Client: The target is repressor LexA from the Bacteroidota/Chlorobiota group: MKRIEIHKIDVSSSLPIPYADEGIRAGFPSPAQDYMEQAIDLNKELIKHPASTFFGRVVGDSMRDEGIEEGDILVIDKSLELQDDDLAVCFIDGDFTVKRVRIEPNAVWLIPANPKYSLIKVTKENEFIVWGIVTYTIKKNRRKR

The starting antibody Fv, numbered sequentially along each chain, is: VH: QVQLVQSGAEVKKPGSSVKVSCKASGGSLSKSPVSWVRQAPGQGLEWMGWINPKYGATNYAQKFQGRVIITADESSNTAYMELNSLKSEDTAVYYCAKKGDGEGDSDYDPFALQFSIWGQGTMVTVSS VL: DIVLTQTPLSLPVSLGDQASISCRSSQSDVLLEIVSYVHWYLQKPGQSPKLLIYKDSNRASGVPDRFSGSGSGTDFTLKISRVEAEDLGVYFCSQRNLQATLTFGAGTKLELK

Backbone model:
């Protein structure tokens, strides 16, 4: 029951890509050329701890309520400690999944993004593990039908 | 009953690496994580990390993060622990360990860390 | 990371005595409700550790009923009702945190007076 495909990162190459750090304004002919002379390397931008960072490809639509759809790429950092309101790659009841986590003084909850679903209280019986913290979601906007 | 057999003792120089193998027989490596635990002479047990071979997921103790690589080869039913940049303080017996059948709730406990099955241990000596 | 504090570090006994070994966890009460099982091992000289008690109170296969485990809050206890010669050695507790990293206690040596 795989919902996320985990991949190791490859930081062996550098790929600077033009970056418009002055912003892109909607609807008007502004030459973007002045902005495109800067470059960033997404490996350097997204990967702060290479030894503990992985990419996760989302499989299926079970995470759609979190705004995470099939084909999206998650940047997962295993060196980070869980904090309240983190989006985490976790294991619960034998399933490897992504959940938003709420930490309260007396309880830990998994928060569905869809308000129609109830909060899930975590207990010892769930065998809950936080495998890593999702620091970025790279959205795949162009879908095939 | 699953049994774990480890590779033989090794003598290494500081700055080098060691890779210890742990072959499972009598059962599948992938029903629960394989952990590596070391014990320096006269000292207690120190957990190093685990791999869940089914998912390819790993966790490492903070002390070893960046120096240890734990892998598994399901086709040979063998797990490996590689420790890099060895120091004299890494002199220890290295064990692989996992949950066996019957300990804990049934067979399906992919993150069980109660170790009923241990390898025989591999002495790694780091000296100049 | 979890700190597991075992007491005592050395426990001299006579054969037939009752023995009690404590393991105290540094984890908070919330984390204890979601991760906090303690496991117990015995290591005899020259041998690999052997699992005695898993998930606080369950005896592993082949472990005599003179061994029992219990836990309350951050405090966990292993008891031996009548110590036999085969029970001598070093006892370790272990516990995982939320990220599934594991800690062992420093050990308690059960030895003859």
């Amino acid at each position: 029951m795989k919902r996320i495909e985990i991949h190791k990162i490859d930081v062996s190459s550098s790929l600077p890509i033009p970056y418009a750090d002055e912003g892109i304004r909607a609807g008007f002919p502004s030459p973007a050329q002045d902005y495109m002379e800067q470059a960033i390397d997404l490996n350097k931008e997204l990967i702060k701890h290479p030894a503990s960072t992985f990419f996760g490809r989302v499989v299926g639509d079970s995470m759609r309520d979190e705004g995470i759809e099939e084909g999206d790429i998650l940047v997962i950092d295993k060196s980070l400690e869980l904090q309240d309101d983190d989006l985490a790659v976790c294991f619960i009841d034998g399933d490897f999944t992504v959940k938003r986590v709420r930490i309260e003084p007396n309880a830990v909850w998994l928060i569905p993004a869809n308000p129609k679903y109830s909060l899930i209280k975590v207990t010892k019986e769930n065998e809950f593990i936080v495998w890593g913290i999702v620091t970025y979601t790279i959205k795949k906007n162009r879908r095939k039908r | 009953q699953v049994q774990l057999v480890q590779s033989g003792a090794e003598v290494k120089k500081p700055g080098s690496s060691v890779k210890v193998s742990c072959k499972a027989s009598g059962g599948s490596l992938s029903k629960s994580p394989v952990s590596w635990v070391r014990q320096a002479p006269g000292q207690g047990l120190e957990w190093m990390g685990w791999i869940n071979p089914k998912y390819g997921a790993t966790n490492y103790a903070q002390k070893f993060q960046g120096r240890v690589i734990i892998t598994a080869d399901e086709s040979s039913n063998t797990a490996y622990m590689e420790l890099n940049s060895l120091k004299s303080e890494d002199t220890a017996v290295y064990y692989c360990a996992k949950k066996g059948d019957g300990e804990g709730d049934s067979d399906y406990d992919p993150f069980a860390l109660q170790f009923s099955i241990w390898g025989q241990g591999t002495m790694v000596t780091v000296s100049s | 990371d979890i700190v597991l504090t075992q007491t005592p570090l050395s426990l001299p006994v006579s054969l037939g005595d009752q023995a009690s070994i404590s393991c105290r966890s540094s984890q908070s009460d919330v984390l204890l409700e979601i991760v906090s099982y303690v496991h117990w091992y015995l290591q005899k000289p020259g041998q690999s550790p052997k699992l005695l008690i898993y998930k606080d109170s369950n005896r592993a296969s082949g472990v005599p009923d003179r061994f029992s485990g219990s836990g309350s809050g951050t405090d966990f206890t292993l008891k031996i009702s009548r110590v036999e010669a085969e029970d001598l050695g070093v006892y370790f507790c272990s516990q995982r945190n939320l990220q599934a990293t594991l800690t062992f206690g420093a050990g308690t040596k059960l030895e003859l007076k």

Consultant: All structures and binding effects here are computed, with no experimental measurements behind them.

Client: With H: and L: marking antibody chains and target residues unprefixed, what about H:Y55R, H:D107E and H:Y108R? H:Tyr55 packs against Phe91 and hydrogen-bonds to Gly94's backbone; the others lack steady contacts.

Consultant: This is a far poorer predicted binder, with no reliable pose. Arginine may be ill suited to Phe91's nonpolar ring.

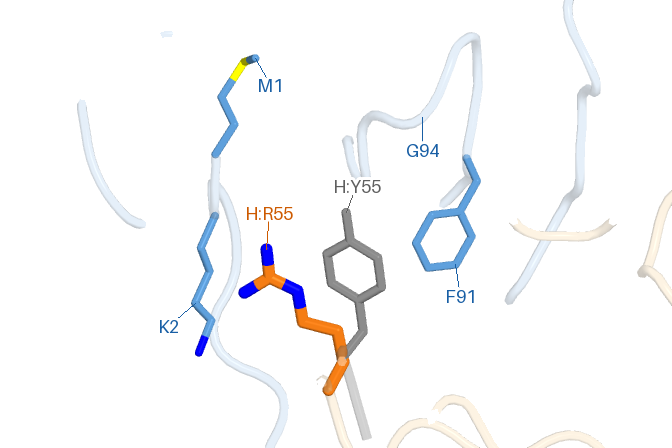
H:Y55R, overlaid on the earlier pose near Phe91 and Gly94, with the old side chain gray, the new orange and target residues blue. The close-ups each come from a single predicted structure, whose polar contacts are dashed; the description keeps to bonds found in a majority of the models.

Client: And L:V30T, L:L32T and L:Y37R? In CDR-L1, L:Val30 lies against Pro105, Asn106 and Ala107, L:Leu32 grazes Lys124, and L:Tyr37 packs against it.

Consultant: Predicted binding is essentially unchanged. L:Thr30 keeps valine's packing and hydrogen-bonds to Pro105's backbone, perhaps offsetting reduced contact with Lys124.

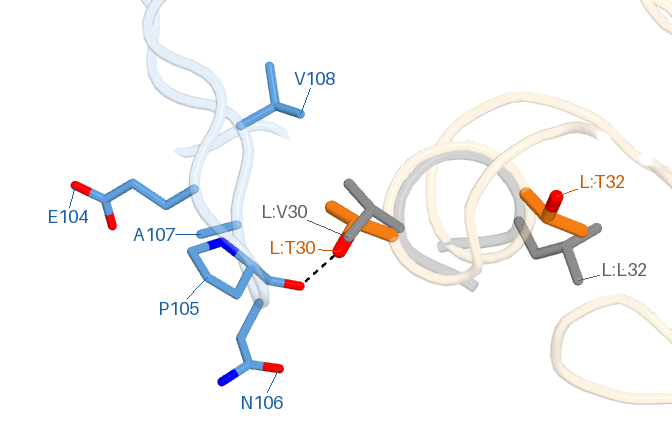
L:V30T and L:L32T beside Pro105, Asn106 and Ala107.

Client: What of H:F111Y, L:E33M and L:S36Y? H:Phe111 in CDR-H3 touches Phe91 and Ile129, while L:Glu33's backbone and L:Ser36 hydrogen-bond to Lys124.

Consultant: The calculation strongly disfavors them, and finds no trustworthy pose. An added hydroxyl may suit that hydrophobic patch poorly, or L:Tyr36 may crowd Lys124.

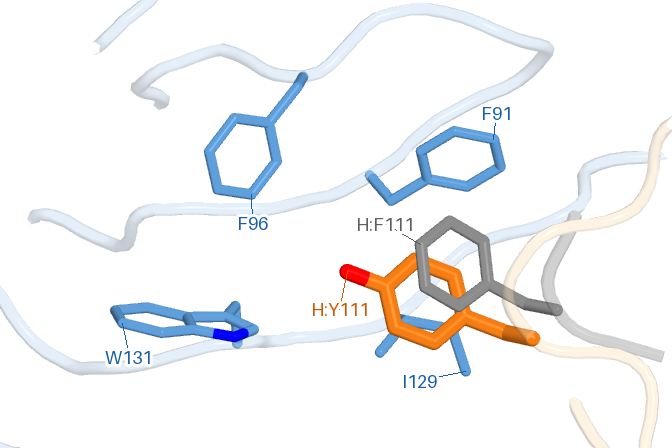
H:F111Y near Phe91, Phe96 and Ile129.

Client: How about L:I34Y, L:D56W, L:L98V and L:A100D? L:Ile34 contacts Val108, Val122 and Thr123, and L:Asp56 salt-bridges Lys124. L:Leu98 meets Leu82, Phe128 and Val130; L:Ala100 meets Ile129.

Consultant: The design is predicted to bind far more weakly and has no dependable placement. Removing a salt bridge and putting charge beside Ile129 could both hurt.

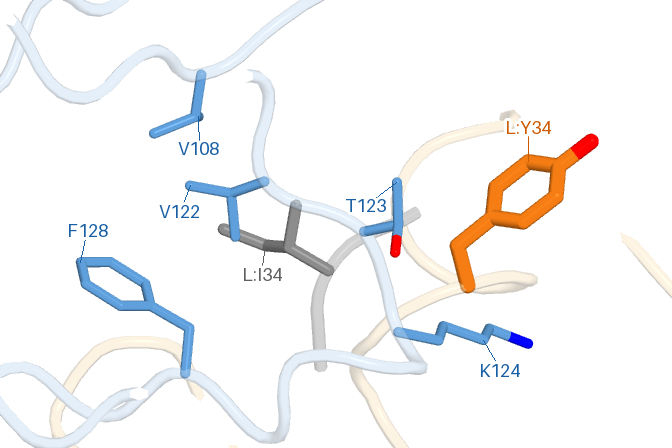
L:I34Y, overlaid on the earlier pose near Val108, Val122 and Thr123.

Client: And L:L32P, L:K55R and L:R96G? L:Leu32 brushes Lys124, L:Lys55 salt-bridges Glu127, and L:Arg96 touches Ile129 and hydrogen-bonds to Phe128's backbone.

Consultant: It is predicted to bind much worse, its pose unresolved. Glycine removes a contacting side chain, and proline may distort CDR-L1.

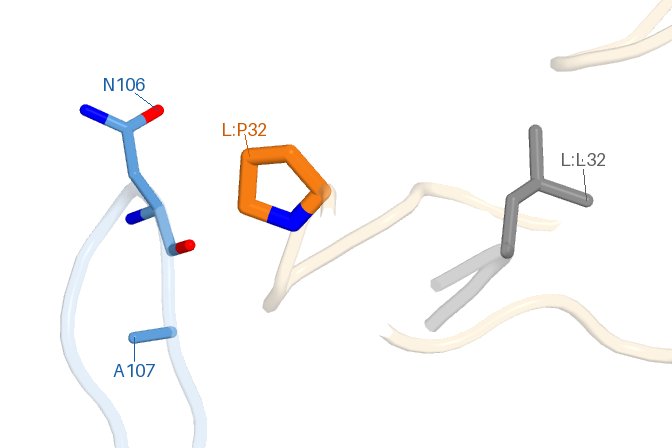
L:L32P, overlaid on the earlier pose near Asn106 and Ala107.

Client: What about H:D105S, H:F111Y, L:I34Q and L:R96K? H:Asp105 has no steady partner; H:Phe111 and L:Arg96 meet Ile129, and L:Ile34 meets Val108.

Consultant: These are heavily disfavored by the calculation, with no credible pose. Making two hydrophobic contact residues more polar plausibly contributes.

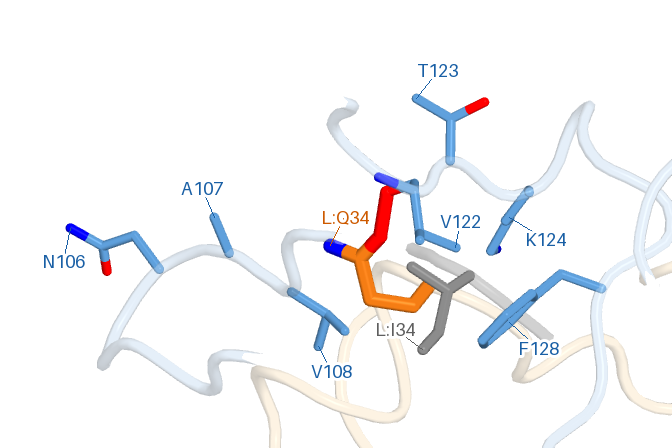
L:I34Q near Val108, Val122 and Thr123.

Client: How do H:D107E, H:Y108R, L:I34L and L:Q99R fare? The heavy-chain pair lack steady contacts, L:Ile34 lies against Val108, and L:Gln99 skims Leu82, Ile129 and Val130.

Consultant: This is a better predicted binder and becomes the current lead. In a shifted pose, H:Arg108 salt-bridges Asp93 and hydrogen-bonds to the backbones of Gly94 and Glu125. L:Arg99 reaches Lys78's backbone, L:Leu34 touches Ala107, and L:Arg96 pairs with Glu127. Positive charge probably suits this acidic surface. The heavy-chain pair also accompanied H:Y55R, which points to that mutation as the earlier problem.

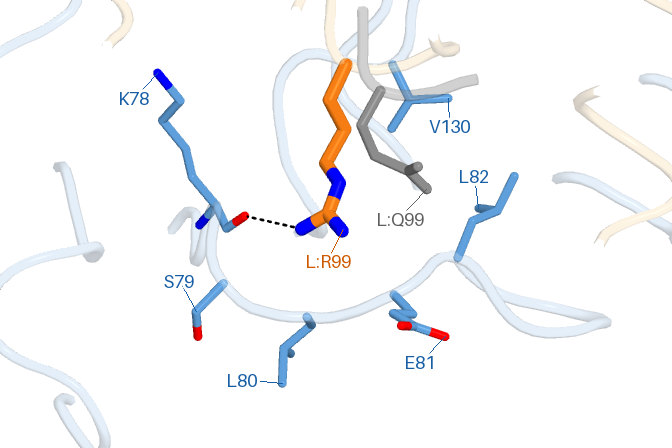
L:Q99R near Lys78, Glu81 and Leu82.

Client: From that lead, what about H:N52F, L:V35N, L:Y37H and L:L98S? H:Asn52 has no steady contact, L:Val35 grazes Val122 through Lys124, L:Tyr37 touches Lys124, and L:Leu98 bonds backbone-to-backbone with Val130.

Consultant: The calculation rates it about level. The pose shifts, H:Phe52 meets Phe91, L:Asn35 hydrogen-bonds to Phe128's backbone, and serine keeps the Val130 bond. Losing the Lys124 contacts of L:Tyr37 and L:Asp56 may cancel the gains.

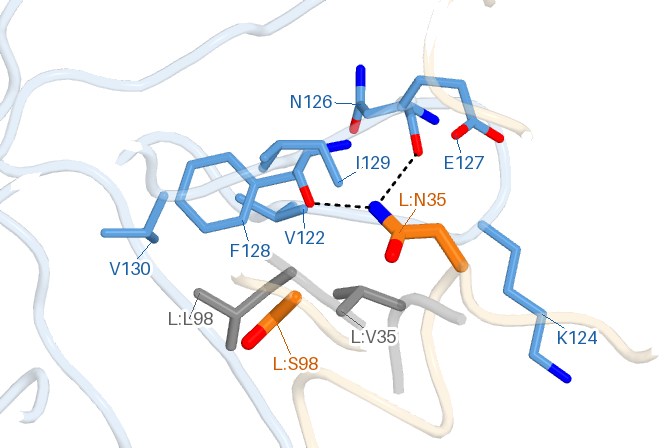
L:V35N and L:L98S near Phe128 and Val130.

Client: And H:D109N, L:L31V and L:R96T? H:Asp109 sits against like-charged Glu127, L:Leu31 against Leu82 and Val108, and L:Arg96 salt-bridges Glu127 and touches Ile129.

Consultant: This design is predicted to bind more weakly. H:Asn109 hydrogen-bonds to Glu127, and L:Val31 trades Leu82 for Ile103. But L:Thr96 loses contact and H:Arg108's salt bridge disappears, probably outweighing the relieved repulsion.

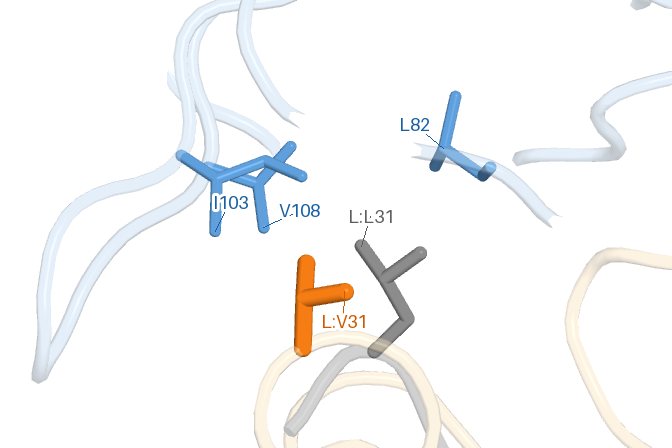
L:L31V near Leu82, Ile103 and Val108.

Client: What of H:R108D, H:D109N, L:V35L and L:A100R? H:Arg108 pairs with Asp93, H:Asp109 abuts Glu127, L:Val35 skims Val122, and L:Ala100 touches Ile129.

Consultant: A far poorer predicted binder results, with no reliable pose. H:Asp108 could repel Asp93, and arginine may not fit alanine's space.

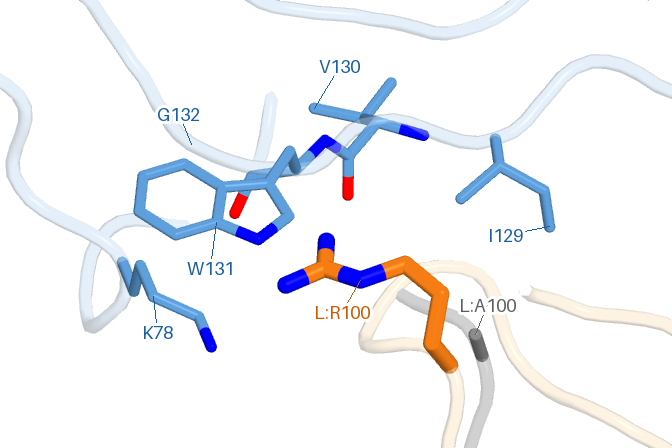
L:A100R, overlaid on the earlier pose near Ile129 and Trp131.

Client: How about H:K54R, H:E107G, H:R108Q and L:L98K? H:Lys54 has no steady partner, H:Glu107 grazes Gly94, H:Arg108 engages Asp93, Gly94 and Glu125, and L:Leu98's backbone bonds to Val130.

Consultant: The calculation strongly disfavors this. The pose moves, H:Gln108 and L:Lys98 only brush the target, and L:Arg96 leaves Glu127. Those lost polar links likely matter.

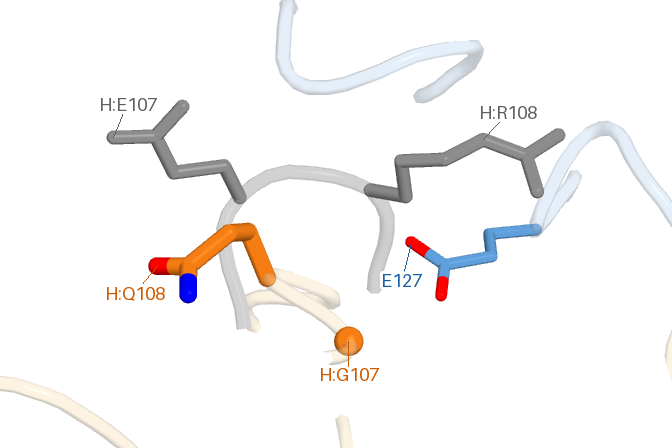
H:R108Q and H:E107G near Glu127, with the old binder overlaid on the new pose.

Client: And H:D109Y, L:R96I and L:N97Q? H:Asp109 and L:Arg96 both contact Glu127; L:Asn97 skims Ile129.

Consultant: It is predicted to bind worse. H:Tyr109 packs along Glu125 through Glu127 and hydrogen-bonds to Glu125's backbone. However, the salt bridges of L:Arg96, L:Lys55 and H:Arg108 vanish, possibly costing more than tyrosine adds.

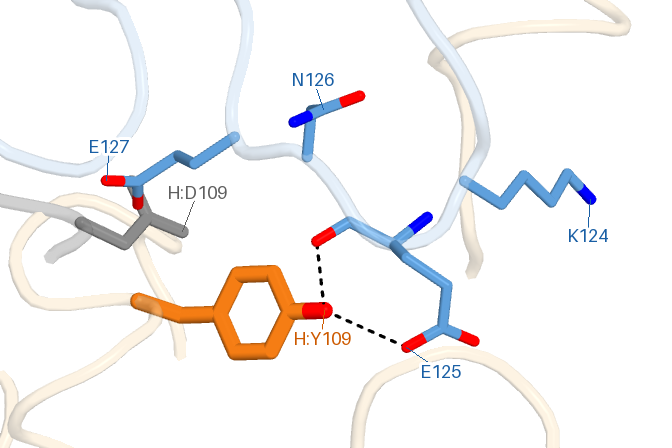
H:D109Y beside Glu125, Asn126 and Glu127.

Client: What about L:V30L, L:L34E and L:A100W? L:Val30 grazes Ile103 through Pro105, L:Leu34 touches Ala107 and bonds to Lys124's backbone, and L:Ala100 meets Ile129.

Consultant: This one is predicted to bind much more weakly, without a convincing pose. Tryptophan may be too bulky, and glutamate too polar for its surroundings.

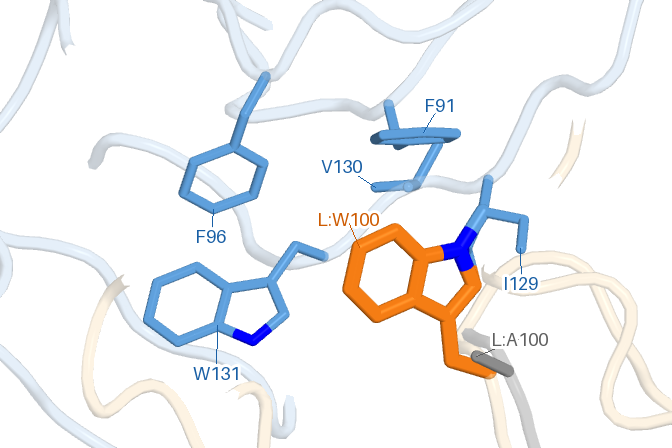
L:A100W near Ile129 and Trp131.

Client: And L:L34Q, L:V35A, L:Y37F and L:R96T? L:Leu34 touches Ala107, L:Val35 brushes Val122, L:Tyr37 lies against Lys124, and L:Arg96 pairs with Glu127.

Consultant: These are disfavored by the calculation. L:Phe37 retains its packing, but L:Gln34 keeps only the backbone bond to Lys124 and L:Thr96 disengages. Losing L:Arg96 again coincides with losing H:Arg108's salt bridge, suggesting it helps hold the pose.

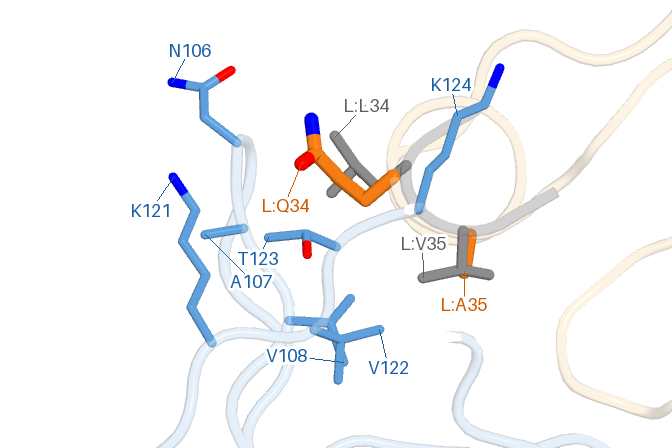
L:L34Q and L:V35A near Ala107, Val122 and Lys124.

Client: How do L:L31I, L:Y37W and L:R99D do? L:Leu31 contacts Leu82 and Val108, L:Tyr37 contacts Lys124, and L:Arg99 hydrogen-bonds to Lys78's backbone.

Consultant: The design is a poorer predicted binder. L:Trp37 still meets Lys124, but L:Ile31 loses its packing and L:Asp99 the hydrogen bond. Aspartate is shorter and may also be repelled by Glu81.

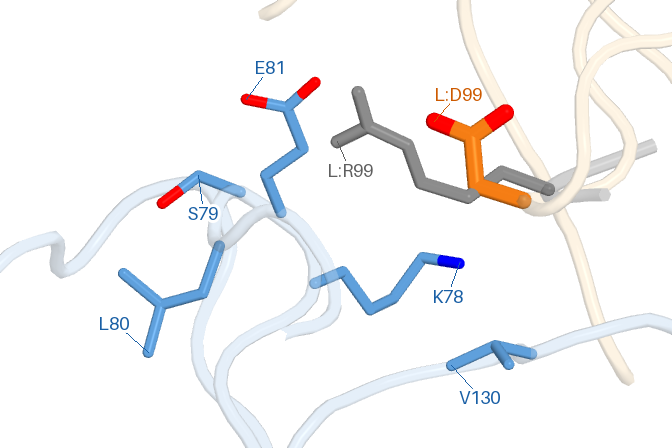
L:R99D near Lys78, Glu81 and Val130.

Client: What of H:A57I, H:D109Y and L:L98Y? H:Ala57 has no steady contact in the current lead, H:Asp109 abuts Glu127, and L:Leu98 bonds to Val130 through its backbone.

Consultant: This is predicted to bind more tightly and becomes the current lead. With the pose shifted, H:Ile57 meets Phe96, and H:Tyr109 packs against Glu127 and hydrogen-bonds to Glu125's backbone. L:Tyr98 keeps the Val130 bond, packs against Leu82 and Val130, and hydrogen-bonds to Glu81 and Leu82's backbone. Added packing and relieved repulsion apparently outweigh the salt bridges lost at H:Arg108 and L:Lys55, though no single mutation can be credited.

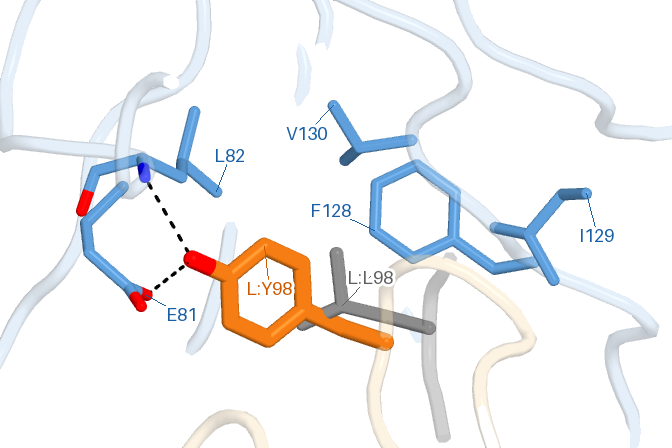
L:L98Y near Glu81, Leu82 and Val130.

Client: From there, what about H:Y109F, L:L31F, L:Y37N and L:Y98A? H:Tyr109 engages Glu125 and Glu127, L:Tyr37 Lys124, and L:Tyr98 Glu81, Leu82 and Val130. L:Leu31 touches Leu82, Val108 and Phe128.

Consultant: That design is predicted to bind worse. L:Phe31 preserves its packing, but H:Phe109 loses the Glu125 hydrogen bond, L:Asn37 disengages, and L:Ala98 keeps only its backbone bond. The tyrosines' combination of ring and hydroxyl probably matters.

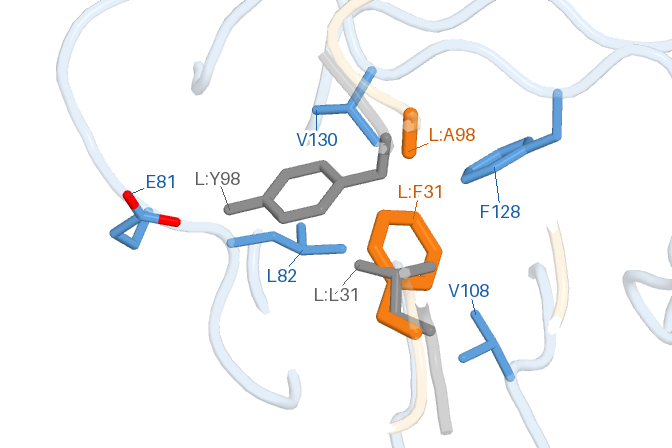
L:L31F and L:Y98A near Leu82, Val108, Phe128 and Val130.

Client: Which design is best overall?

Consultant: The one carrying H:A57I, H:D107E, H:Y108R, H:D109Y, L:I34L, L:L98Y and L:Q99R. It is predicted to bind far better than the start, with moderate confidence in its interface: VH: QVQLVQSGAEVKKPGSSVKVSCKASGGSLSKSPVSWVRQAPGQGLEWMGWINPKYGITNYAQKFQGRVIITADESSNTAYMELNSLKSEDTAVYYCAKKGDGEGDSERYPFALQFSIWGQGTMVTVSS VL: DIVLTQTPLSLPVSLGDQASISCRSSQSDVLLELVSYVHWYLQKPGQSPKLLIYKDSNRASGVPDRFSGSGSGTDFTLKISRVEAEDLGVYFCSQRNYRATLTFGAGTKLELK

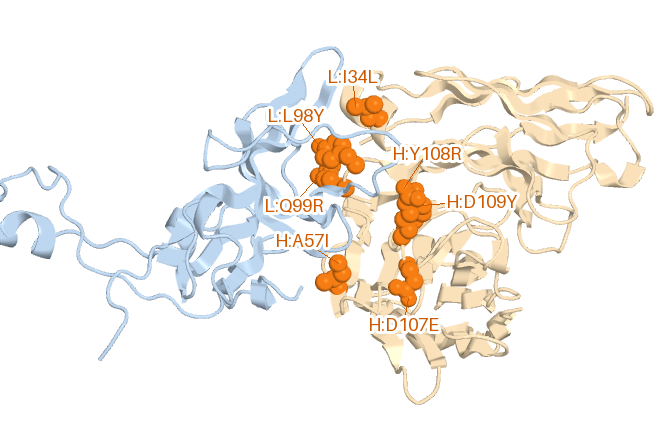
The final complex, target pale blue and binder pale orange, with side chains that differ from the start as orange spheres.

Client: What does this target want from a binder?

Consultant: The predictions favor hydrophobic cover in two places: H:Tyr55, H:Ile57 and H:Phe111 over the patch of Phe91, Phe96 and Ile129, and L:Leu31 and L:Leu34 around Val108. They favor arginines near acidic residues, with L:Arg96 at Glu127, L:Arg99 at Glu81 and H:Arg108 at Glu125's backbone. Tyrosines that both pack and hydrogen-bond suit H:109, L:37 and L:98, while L:Asp56 pairs with Lys124.

Since mutations come in groups, individual blame is uncertain. Still, the predictions argue against replacing L:Arg96, putting acids at H:108 or L:99, making L:34 polar, adding a hydroxyl to H:Phe111, or swapping L:Ala100 for anything bulky or charged.